# Antibody Fv variants against a Sphingomonadaceae PqqD family protein

Target, PqqD family protein (residues unprefixed): MTAAISGSTVVARNPSILFNDFDDGLMMMDIDSGNYFDIDSVGGRIWALIDAPATLDVICESLVAEYDVDADVCRTETIGFIEELAEKGLVTLQES

Starting Fv (heavy chain H:, light chain L:, each numbered sequentially): VH: QVQLQQWGAGLLKPSETLSLTCAVYGGSLFLHRWSWIRQPPGKGLEWIGEITYSGRTNYNPSLKSRVTMSVDTSKNQFSLKVSSVTAADTAVYFCARSSQVSHEMDVWGKGTTVTVSS VL: QSVLTQPPSASGTPGQRVSISCSGSSSNIGATEVWWYQQLPGTAPKLLIFGNNKRPSGVPDRFSGSKSGTSASLAISGLRSEDEADYYCAAVDLSLRAVVFGTGTKVTVL

Modelled complex:
């Protein structure tokens, strides 16, 4: 589902994805497809922020507080990253 | 709309170091992979490697010993160095934005022609 | 160490369908997604297909991709003179931990 993401959209992990933290990044594997993904530390931080389902607004507030990034840039790039994760089946999106 | 502008010296002598820079406009280095690809005259595409916002690199094993990439987040730029060049390094060099998750390159620079003379 | 093999050329007349094969292995096409690039003469490559069969915005629906086993295919229906270009498949190879490109196919419109 490729519905438009808004600040109130809830992002949740797909529980069947295996992952390991290492160094300053994240490794994820979808056992069903055999694909693995190598995500940098910012992507890994987003994955950590959705340990429990979280809204885009909450995710972006946390990232702006932690990184030297403009709020509009952060939102734009985070939406794109989340859309990519959803396309690959790594997360689910729920409108609220 | 994201655009990539690349530059660097186009004519080198053997043993010199190739150095190219790519600047990102209309977007950010944040949450993407940043790649370099080359294409020798009349030949196909060769992936050189990638770097992320945090500075993590992954290089083509065939080039790894001579390649260094870096990122400058304050300038929204990333760079490639290839040491000890030979005529075999003559190519058009492209920078590209790659998907963080699946690696496809969706935005490309226009290319920089690098010629290594003998 | 060529990893993805394509025919060196393909041709057709305007309106015809042209298909380009991409042959890989269990460590790349068999395990990861395939994407395709179009490279017009003198230009940078342009992403044409990603996720095996998805088109980026702006790519006409006469371009289609498919994958079966360790092979992939790009089809161009309704061939037009502007489709004359080089086409490359690409994928991640898990064994090399690298992006690999196909050998390239020159499409000629007759």
């Amino acid at each position: 589902m490729t519905a438009a993401i808004s600040g109130s959209t809830v992002v949740a992990r797909n529980p069947s994805i295996l992952f390991n933290d290492f160094d300053d990044g994240l490794m994820m594997m979808d056992i069903d497809s055999g694909n693995y993904f190598d995500i940098d530390s910012v992507g890994g931080r987003i994955w950590a922020l959705i340990d429990a389902p979280a809204t885009l607004d909450v995710i972006c507030e946390s990232l702006v507080a932690e990184y030297d990034v403009d709020a509009d840039v952060c939102r734009t790039e985070t939406i794109g990253f989340i859309e990519e994760l959803a396309e690959k089946g790594l997360v689910t999106l729920q409108e609220s | 709309q994201v655009q990539l502008q690349q530059w660097g010296a186009g004519l080198l002598k053997p043993s010199e170091t190739l150095s190219l820079t790519c600047a990102v406009y209309g977007g950010s280095l944040f949450l993407h992979r940043w790649s370099w690809i080359r294409q020798p005259p009349g030949k196909g595409l060769e992936w050189i490697g990638e770097i992320t916002y945090s500075g993590r690199t992954n290089y083509n094993p065939s080039l790894k010993s001579r390649v260094t990439m870096s990122v400058d987040t304050s300038k929204n730029q990333f760079s490639l160095k290839v040491s000890s060049v030979t005529a075999a390094d003559t190519a058009v060099y492209f920078c590209a934005r790659s998907s963080q998750v699946s690696h496809e390159m969706d935005v490309w620079g226009k290319g920089t022609t690098v010629t290594v003379s003998s | 160490q060529s990893v993805l093999t394509q025919p060196p050329s393909a041709s057709g007349t305007p309106g015809q369908r042209v298909s380009i094969s991409c042959s890989g292995s269990s460590s790349n096409i068999g395990a990861t997604e395939v994407w395709w690039y179009q490279q017009l003469p003198g230009t940078a490559p342009k992403l044409l297909i990603f996720g095996n069969n998805k088109r980026p915005s702006g790519v006409p629906d006469r371009f289609s991709g498919s994958k079966s086993g360790t092979s992939a295919s790009l089809a161009i229906s309704g061939l037009r003179s502007e489709d004359e270009a080089d086409y490359y498949c690409a994928a991640v190879d898990l064994s090399l931990r690298a992006v690999v490109f196909g050998t390239g196919t020159k499409v000629t419109v007759l």

All structures and binding outcomes were computed, and none was tested by experiment.

## The heavy-chain loops around target D38–V42

Trial 1 applied H:S54M/H:S102D to the starting Fv, the initial template. H:S54 had grazed target D40 and S41, and H:S102 had hydrogen-bonded to K88. Relative to the template, the pair was predicted to leave complex formation about the same, and it was not retained. H:M54 contacted V42 and Y67, and H:D102 formed a salt bridge with K88. Loss of the H:R56–D38 salt bridge and repulsion between L:K54 and K88 may have offset these gains.

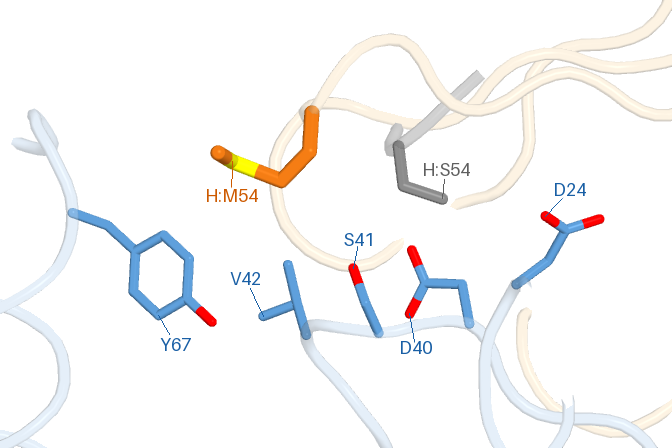
H:S54M near target D40, S41, V42 and Y67, with the old side chain gray, the new one orange and target residues blue. These views use one predicted model apiece and draw its polar contacts as dashes; the text follows the consensus of the predictions, so the two can differ.

Trial 2 introduced H:S54T/H:S98A, replacing the serine beside D40 and S41 and a CDR-H3 serine without persistent target contact. For this variant, predicted binding improved, and it became the template. H:T54 only brushed S41, V42 and Y67, and H:A98 made no lasting contact, but H:Q100 and H:H103 gained hydrogen bonds to the backbone of D40 and D38, respectively. The benefit may have come indirectly, through loop positioning.

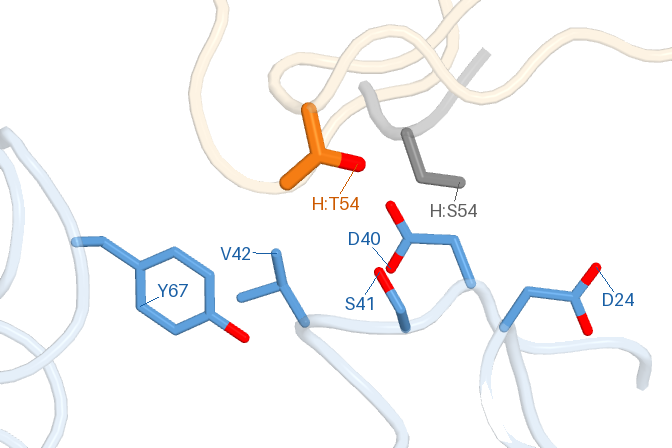
H:S54T near target D40, S41, V42 and Y67.

Trial 3 combined H:Q100N/L:A31Y. H:Q100 had contacted F81 and hydrogen-bonded to the side chain and backbone of D40, while L:A31 shared a backbone hydrogen bond with Y36. With both mutations in place, the modelled target was engaged better, and both were carried forward. H:N100 kept F81 and the D40 side-chain bond, and L:Y31 added packing against Y36. That packing or the shorter amide may have helped, although H:T52 and H:R56 lost polar contacts.

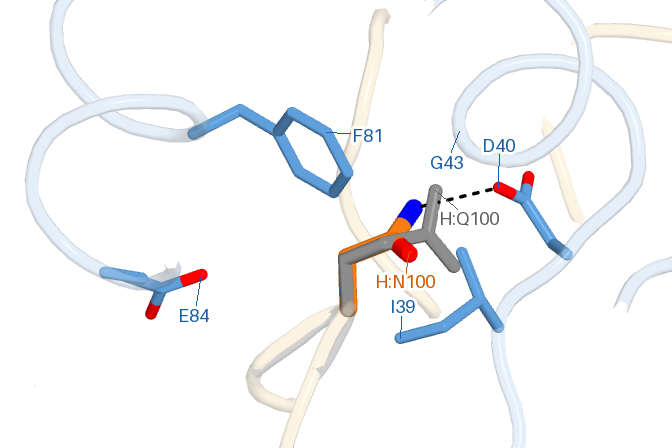
H:Q100N near target I39, D40 and F81.

Trial 4 made H:R33M/H:R56G. H:R33 had hydrogen-bonded to the D38 backbone, and H:R56 lay against D24. So modified, the Fv was expected to bind much as before, and the template was kept. H:M33 rested on D40, H:G56 lost contact, and H:S102 gained a hydrogen bond to E84. The new contacts possibly compensated for those of the arginines.

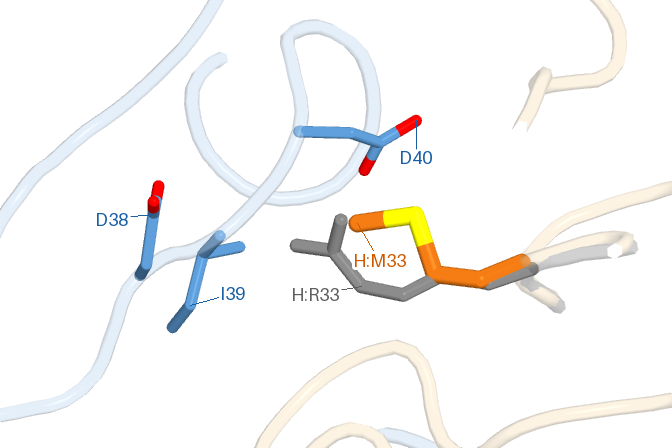
H:R33M near target D38, I39 and D40.

## The target's helical face and adjoining strand

Trial 5 introduced H:L31W/H:R56S. In CDR-H1, H:L31 had sat among the target's helical residues V42, I46, E77, T78 and F81, while H:R56 touched D24. The prediction was reduced binding, and the pair was set aside. H:W31 reached target L63 and hydrogen-bonded to T78, and H:S56 bonded to D24. However, the H:H32–E77 hydrogen bond and H:F30–Y67 packing disappeared, suggesting that the bulky indole displaced its loop neighbours.

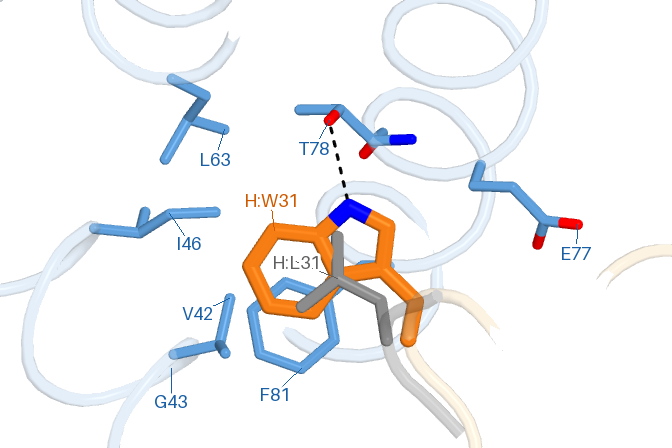
H:L31W among target V42, I46, L63, E77, T78 and F81.

Trial 6 examined H:L31W/H:R33F, replacing the same leucine and the arginine bonded to the D38 backbone. Relative to the template, the pair seemed in the model to strongly disfavor complex formation and was dropped. H:W31 again reached target L63, and H:F33 lay against D40, but H:F30 lost C74 and E77, and H:H32 lost its E77 bond. Crowding was perhaps compounded by a phenyl ring unable to donate arginine's hydrogen bond.

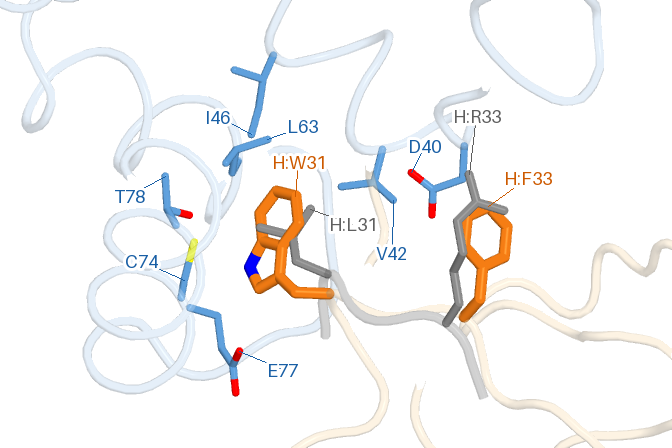
H:L31W/H:R33F near target D40, V42, I46, C74 and E77.

Trial 7 made H:T52V/H:S102R, where H:T52 had contacted D40 and H:S102 had only skimmed K88. For this variant, predicted binding deteriorated, so the template stood. H:V52 still touched D40, while H:R102 contacted K88 and formed a salt bridge with E87, against which L:K54 no longer packed. Removing a hydroxyl beside D40, or adding positive charge beside K88, may have outweighed the new bridge.

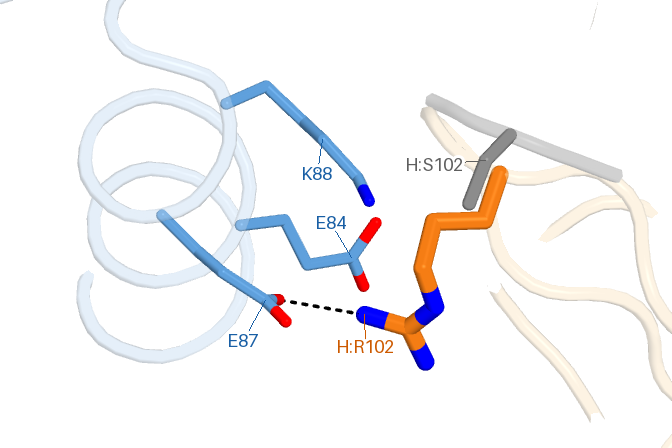
H:S102R near target E84, E87 and K88.

Trial 8 combined H:R33H/H:V101W. H:R33 had bonded to the D38 backbone, and H:V101 had nestled among target F37, I39, F81, E84 and L85. With these mutations in place, computed engagement was worse, and neither was retained. The Fv shifted, leaving H:H33 grazing S41 and H:W101 against target D30, N35, Y36, F37 and L90. The H:H32–E77 bond was lost. Tryptophan was probably too large for the valine's site.

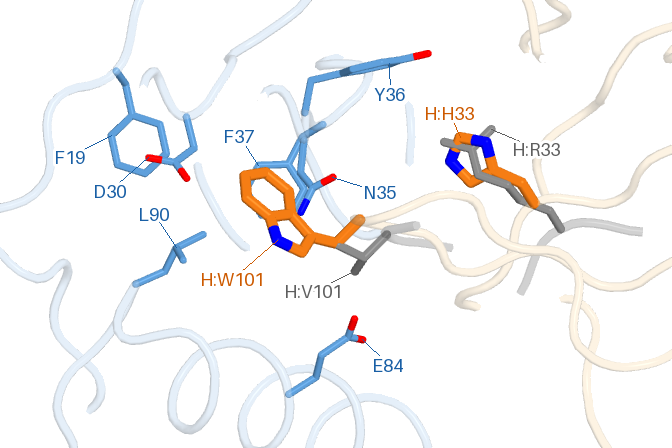
H:R33H/H:V101W near target D30, N35, Y36, F37 and L90.

Trial 9 applied H:L31W/H:R56Y to the leucine against the helices and the arginine against D24. The resulting Fv was predicted to bind far less readily and was discarded. H:W31 hydrogen-bonded to T78 and H:Y56 to D23, but position H:31 lost F81 and H:H32 lost its E77 bond. That bond was absent from every H:W31 variant, which implicated the tryptophan without isolating it.

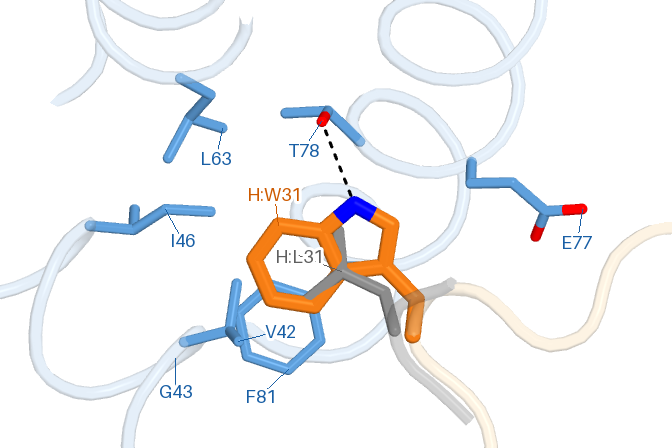
H:L31W near target V42, I46, L63, T78 and F81.

## Contacts from target Y36 to D68 and the helices

Trial 10 introduced H:Y53M/L:Y31R. H:Y53 had hydrogen-bonded to the D68 backbone, and L:Y31 had met Y36 through packing and a backbone bond. The prediction was essentially no effect on binding, and the template remained. H:M53 only brushed D68, whereas L:R31 preserved both Y36 interactions. The D68 bond appeared dispensable here, and the backbone pairing seemed not to require an aromatic side chain.

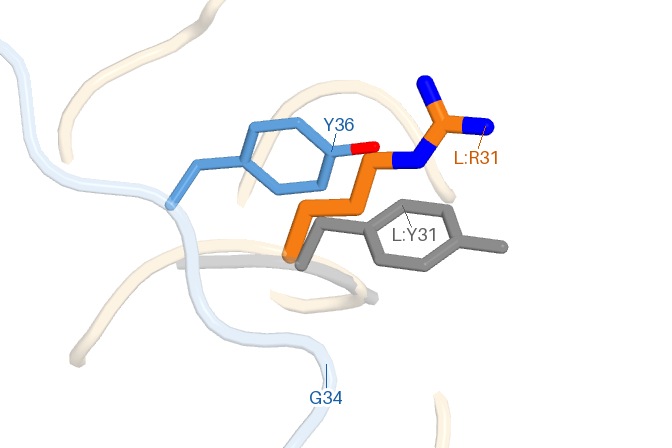
L:Y31R near target G34 and Y36.

Trial 11 made H:T52L/H:V101K, replacing the threonine against D40 and the valine among target F37, I39, F81, E84 and L85. Relative to the template, the pair was predicted to strongly disfavor complex formation and was rejected. The Fv could not be placed reliably, so no contacts explained the result. Burying lysine's charge in a largely hydrophobic site was one plausible cost, and crowding by H:L52 another.

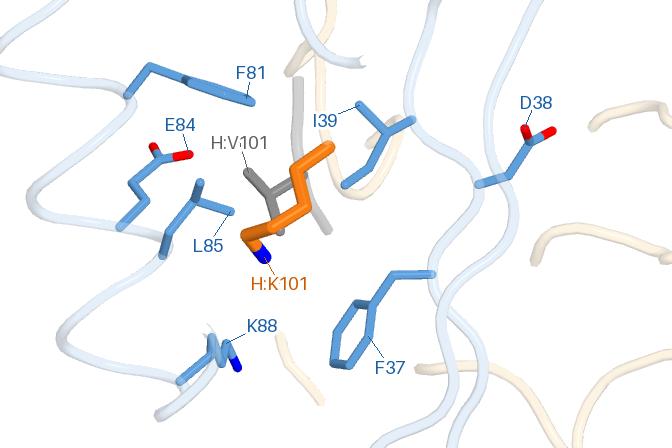
H:V101K with target F37, I39, F81, E84 and L85.

Trial 12 examined H:L31Y/H:N100I. H:L31 had occupied the pocket between the helices, and H:N100 had bonded to D40 and touched F81. For this variant, modelled binding deteriorated sharply, and the template was kept. H:Y31 hydrogen-bonded to T78, but H:H32 lost its E77 bond, as with tryptophan. H:I100 retained F81 without bonding to D40. Either lost hydrogen bond could have contributed.

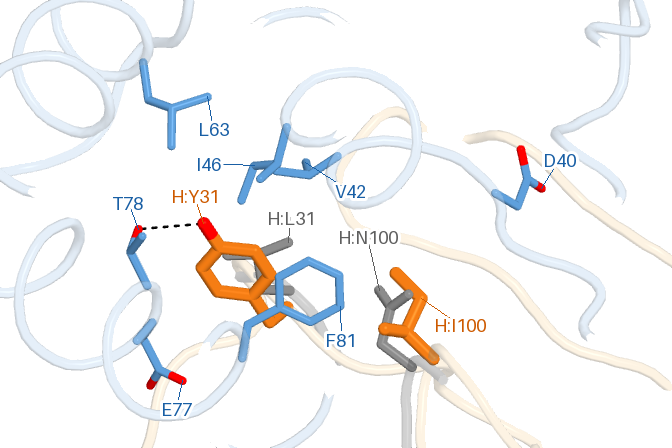
H:L31Y/H:N100I near target D40, V42, E77, T78 and F81.

Trial 13 combined H:R56G/L:L94I. H:R56 had contacted D24, and L:L94, in CDR-L3, had touched M27 and Y36. With both in place, predicted engagement was better, and this variant became the template. H:G56 scarcely reached D24 and L:I94 kept only Y36, yet H:R33 gained a salt bridge with D38, H:T54 bonded to S41, and H:H103 switched its hydrogen bond from the D38 backbone to the side chain. Glycine may have let neighbouring residues settle, although it had brought no net gain alongside H:R33M and was never tested alone.

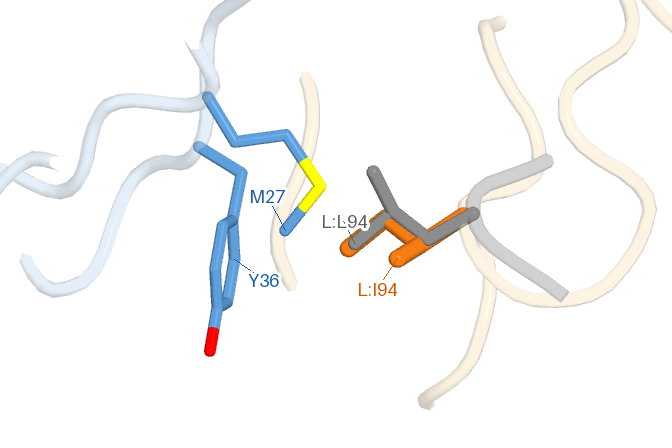
L:L94I near target M27 and Y36.

## The light chain at target Y36 and K88

Trial 14 introduced L:E33N/L:F50Y. L:E33 had contacted F37 and formed a salt bridge with K88, while framework residue L:F50 grazed E87 and K88. The altered Fv was expected to bind about as before and was not adopted. L:N33 made only glancing contact with N35, F37 and K88, as did L:Y50 with E87. The lost salt bridge perhaps contributed little, as is common when water competes for the charges.

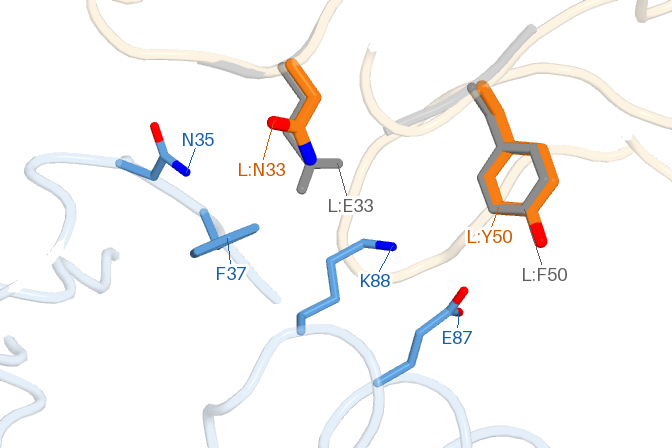
L:E33N/L:F50Y near target N35, F37, E87 and K88.

Trial 15 applied L:Y31R/L:I94S to residues that both lay against Y36. The prediction was no appreciable change in binding, so the template stood. Both replacements still touched Y36, the backbone bond from position L:31 survived, and L:T32 joined the packing. This part of the interface appeared tolerant of side-chain size and polarity.

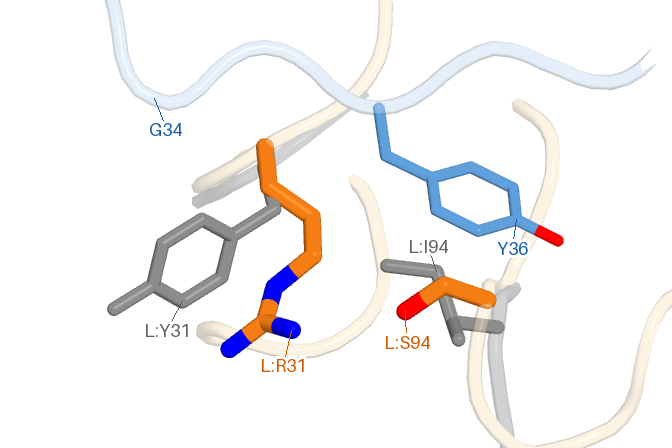
L:Y31R/L:I94S near target G34 and Y36.

## The heavy-chain contacts with target D38 and its surroundings

Trial 16 made H:G56R/H:S102H, at positions that had only lightly touched D24 and K88, respectively. Relative to the template, the pair was computed to strongly disfavor complex formation and was dropped. H:R56 packed against D24 and H:H102 against K88, but the D38 side chain lost its salt bridge with H:R33 and its hydrogen bond with H:H103. This reversal of trial 13 suggested that H:R56 hindered the D38 contacts, although bulk at H:102 may also have mattered.

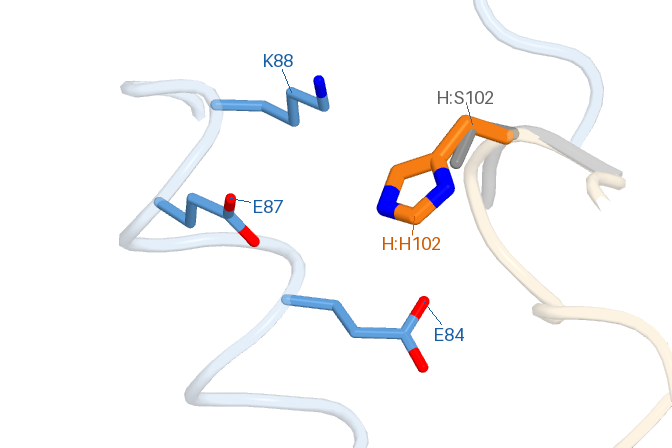
H:S102H near target E84, E87 and K88.

Trial 17 examined H:F30Y/H:R33F. H:F30 had contacted V42, Y67, V69, C74 and E77, and H:R33 had held both the backbone and the carboxylate of D38. For this variant, predicted binding deteriorated, and neither mutation was kept. H:Y30 lost Y67, H:F33 rested on D40, and H:H103 returned to the D38 backbone. Losing the charge pair was a likely cost, possibly alongside placing a hydroxyl in a mostly nonpolar patch.

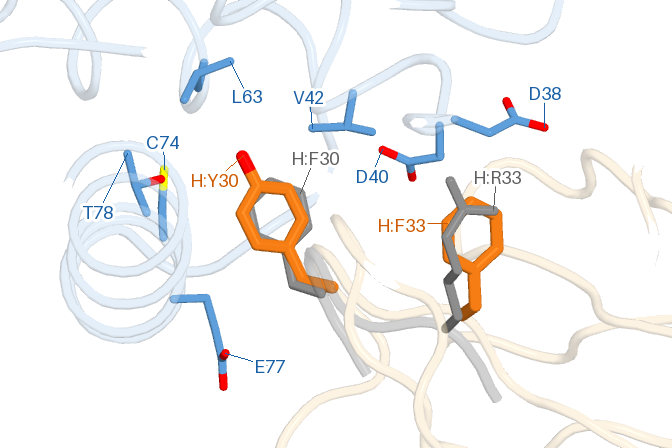
H:F30Y/H:R33F near target D38, D40, V42, C74 and E77.

Trial 18 combined H:R33K/L:Y31R, replacing the arginine paired with D38 and the tyrosine against Y36. With these in place, the modelled target was engaged about as well as by the template, which was retained. H:K33 reproduced both D38 interactions and touched I39 and D40, while L:R31 maintained the Y36 contacts. Conserving the positive charge seemed sufficient, even though acidic H:E50 now lay near D38.

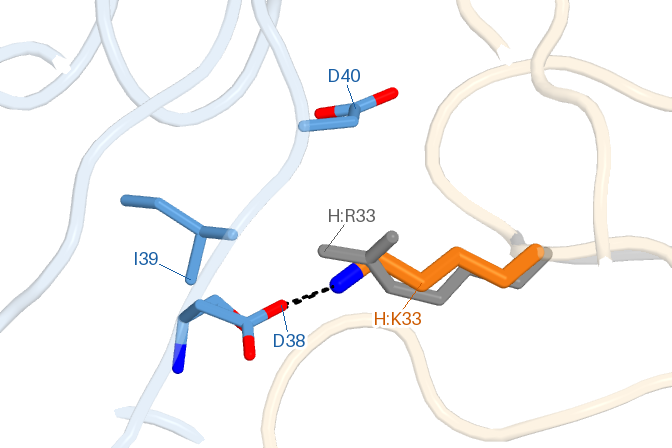
H:R33K near target D38, I39 and D40.

## The whole interface

The highest-ranked design came from trial 13 and carried H:S54T/H:R56G/H:S98A/H:Q100N/L:A31Y/L:L94I. Its interface was modelled with confidence, and its predicted binding was far better than that of the starting Fv.

Final Fv: VH: QVQLQQWGAGLLKPSETLSLTCAVYGGSLFLHRWSWIRQPPGKGLEWIGEITYTGGTNYNPSLKSRVTMSVDTSKNQFSLKVSSVTAADTAVYFCARASNVSHEMDVWGKGTTVTVSS VL: QSVLTQPPSASGTPGQRVSISCSGSSSNIGYTEVWWYQQLPGTAPKLLIFGNNKRPSGVPDRFSGSKSGTSASLAISGLRSEDEADYYCAAVDISLRAVVFGTGTKVTVL

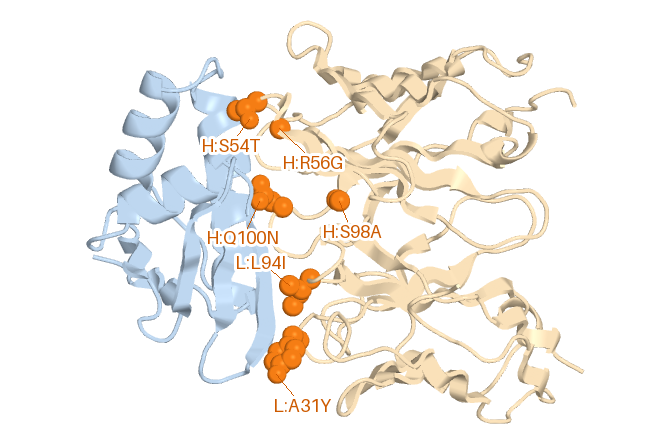
The final complex, with the target pale blue, the binder pale orange and side chains differing from the start as orange spheres.

The predictions favored modestly sized aliphatic side chains in the target's hydrophobic sites: leucine at H:31 against V42, I46 and F81, and valine at H:101 against target F37, I39, F81 and L85. Beside them, H:F30 covered Y67, V69 and C74. They also favored polar partners for the target's acidic residues, with H:H32 at E77, H:N100 and H:T52 at D40, and H:H103 plus arginine or lysine at H:33 for D38. Small residues were preferred nearby, namely threonine at H:54, glycine at H:56 and serine at H:102. The light chain kept its backbone pairing with Y36 while tolerating varied side chains.

Because mutations came in pairs, these individual preferences remained inferences. The predictions argued against large aromatics at H:31, tryptophan or lysine at H:101, phenylalanine at H:33, arginine or histidine at H:102, and nonpolar replacements at H:52 or H:100, even where the new side chain added contacts of its own.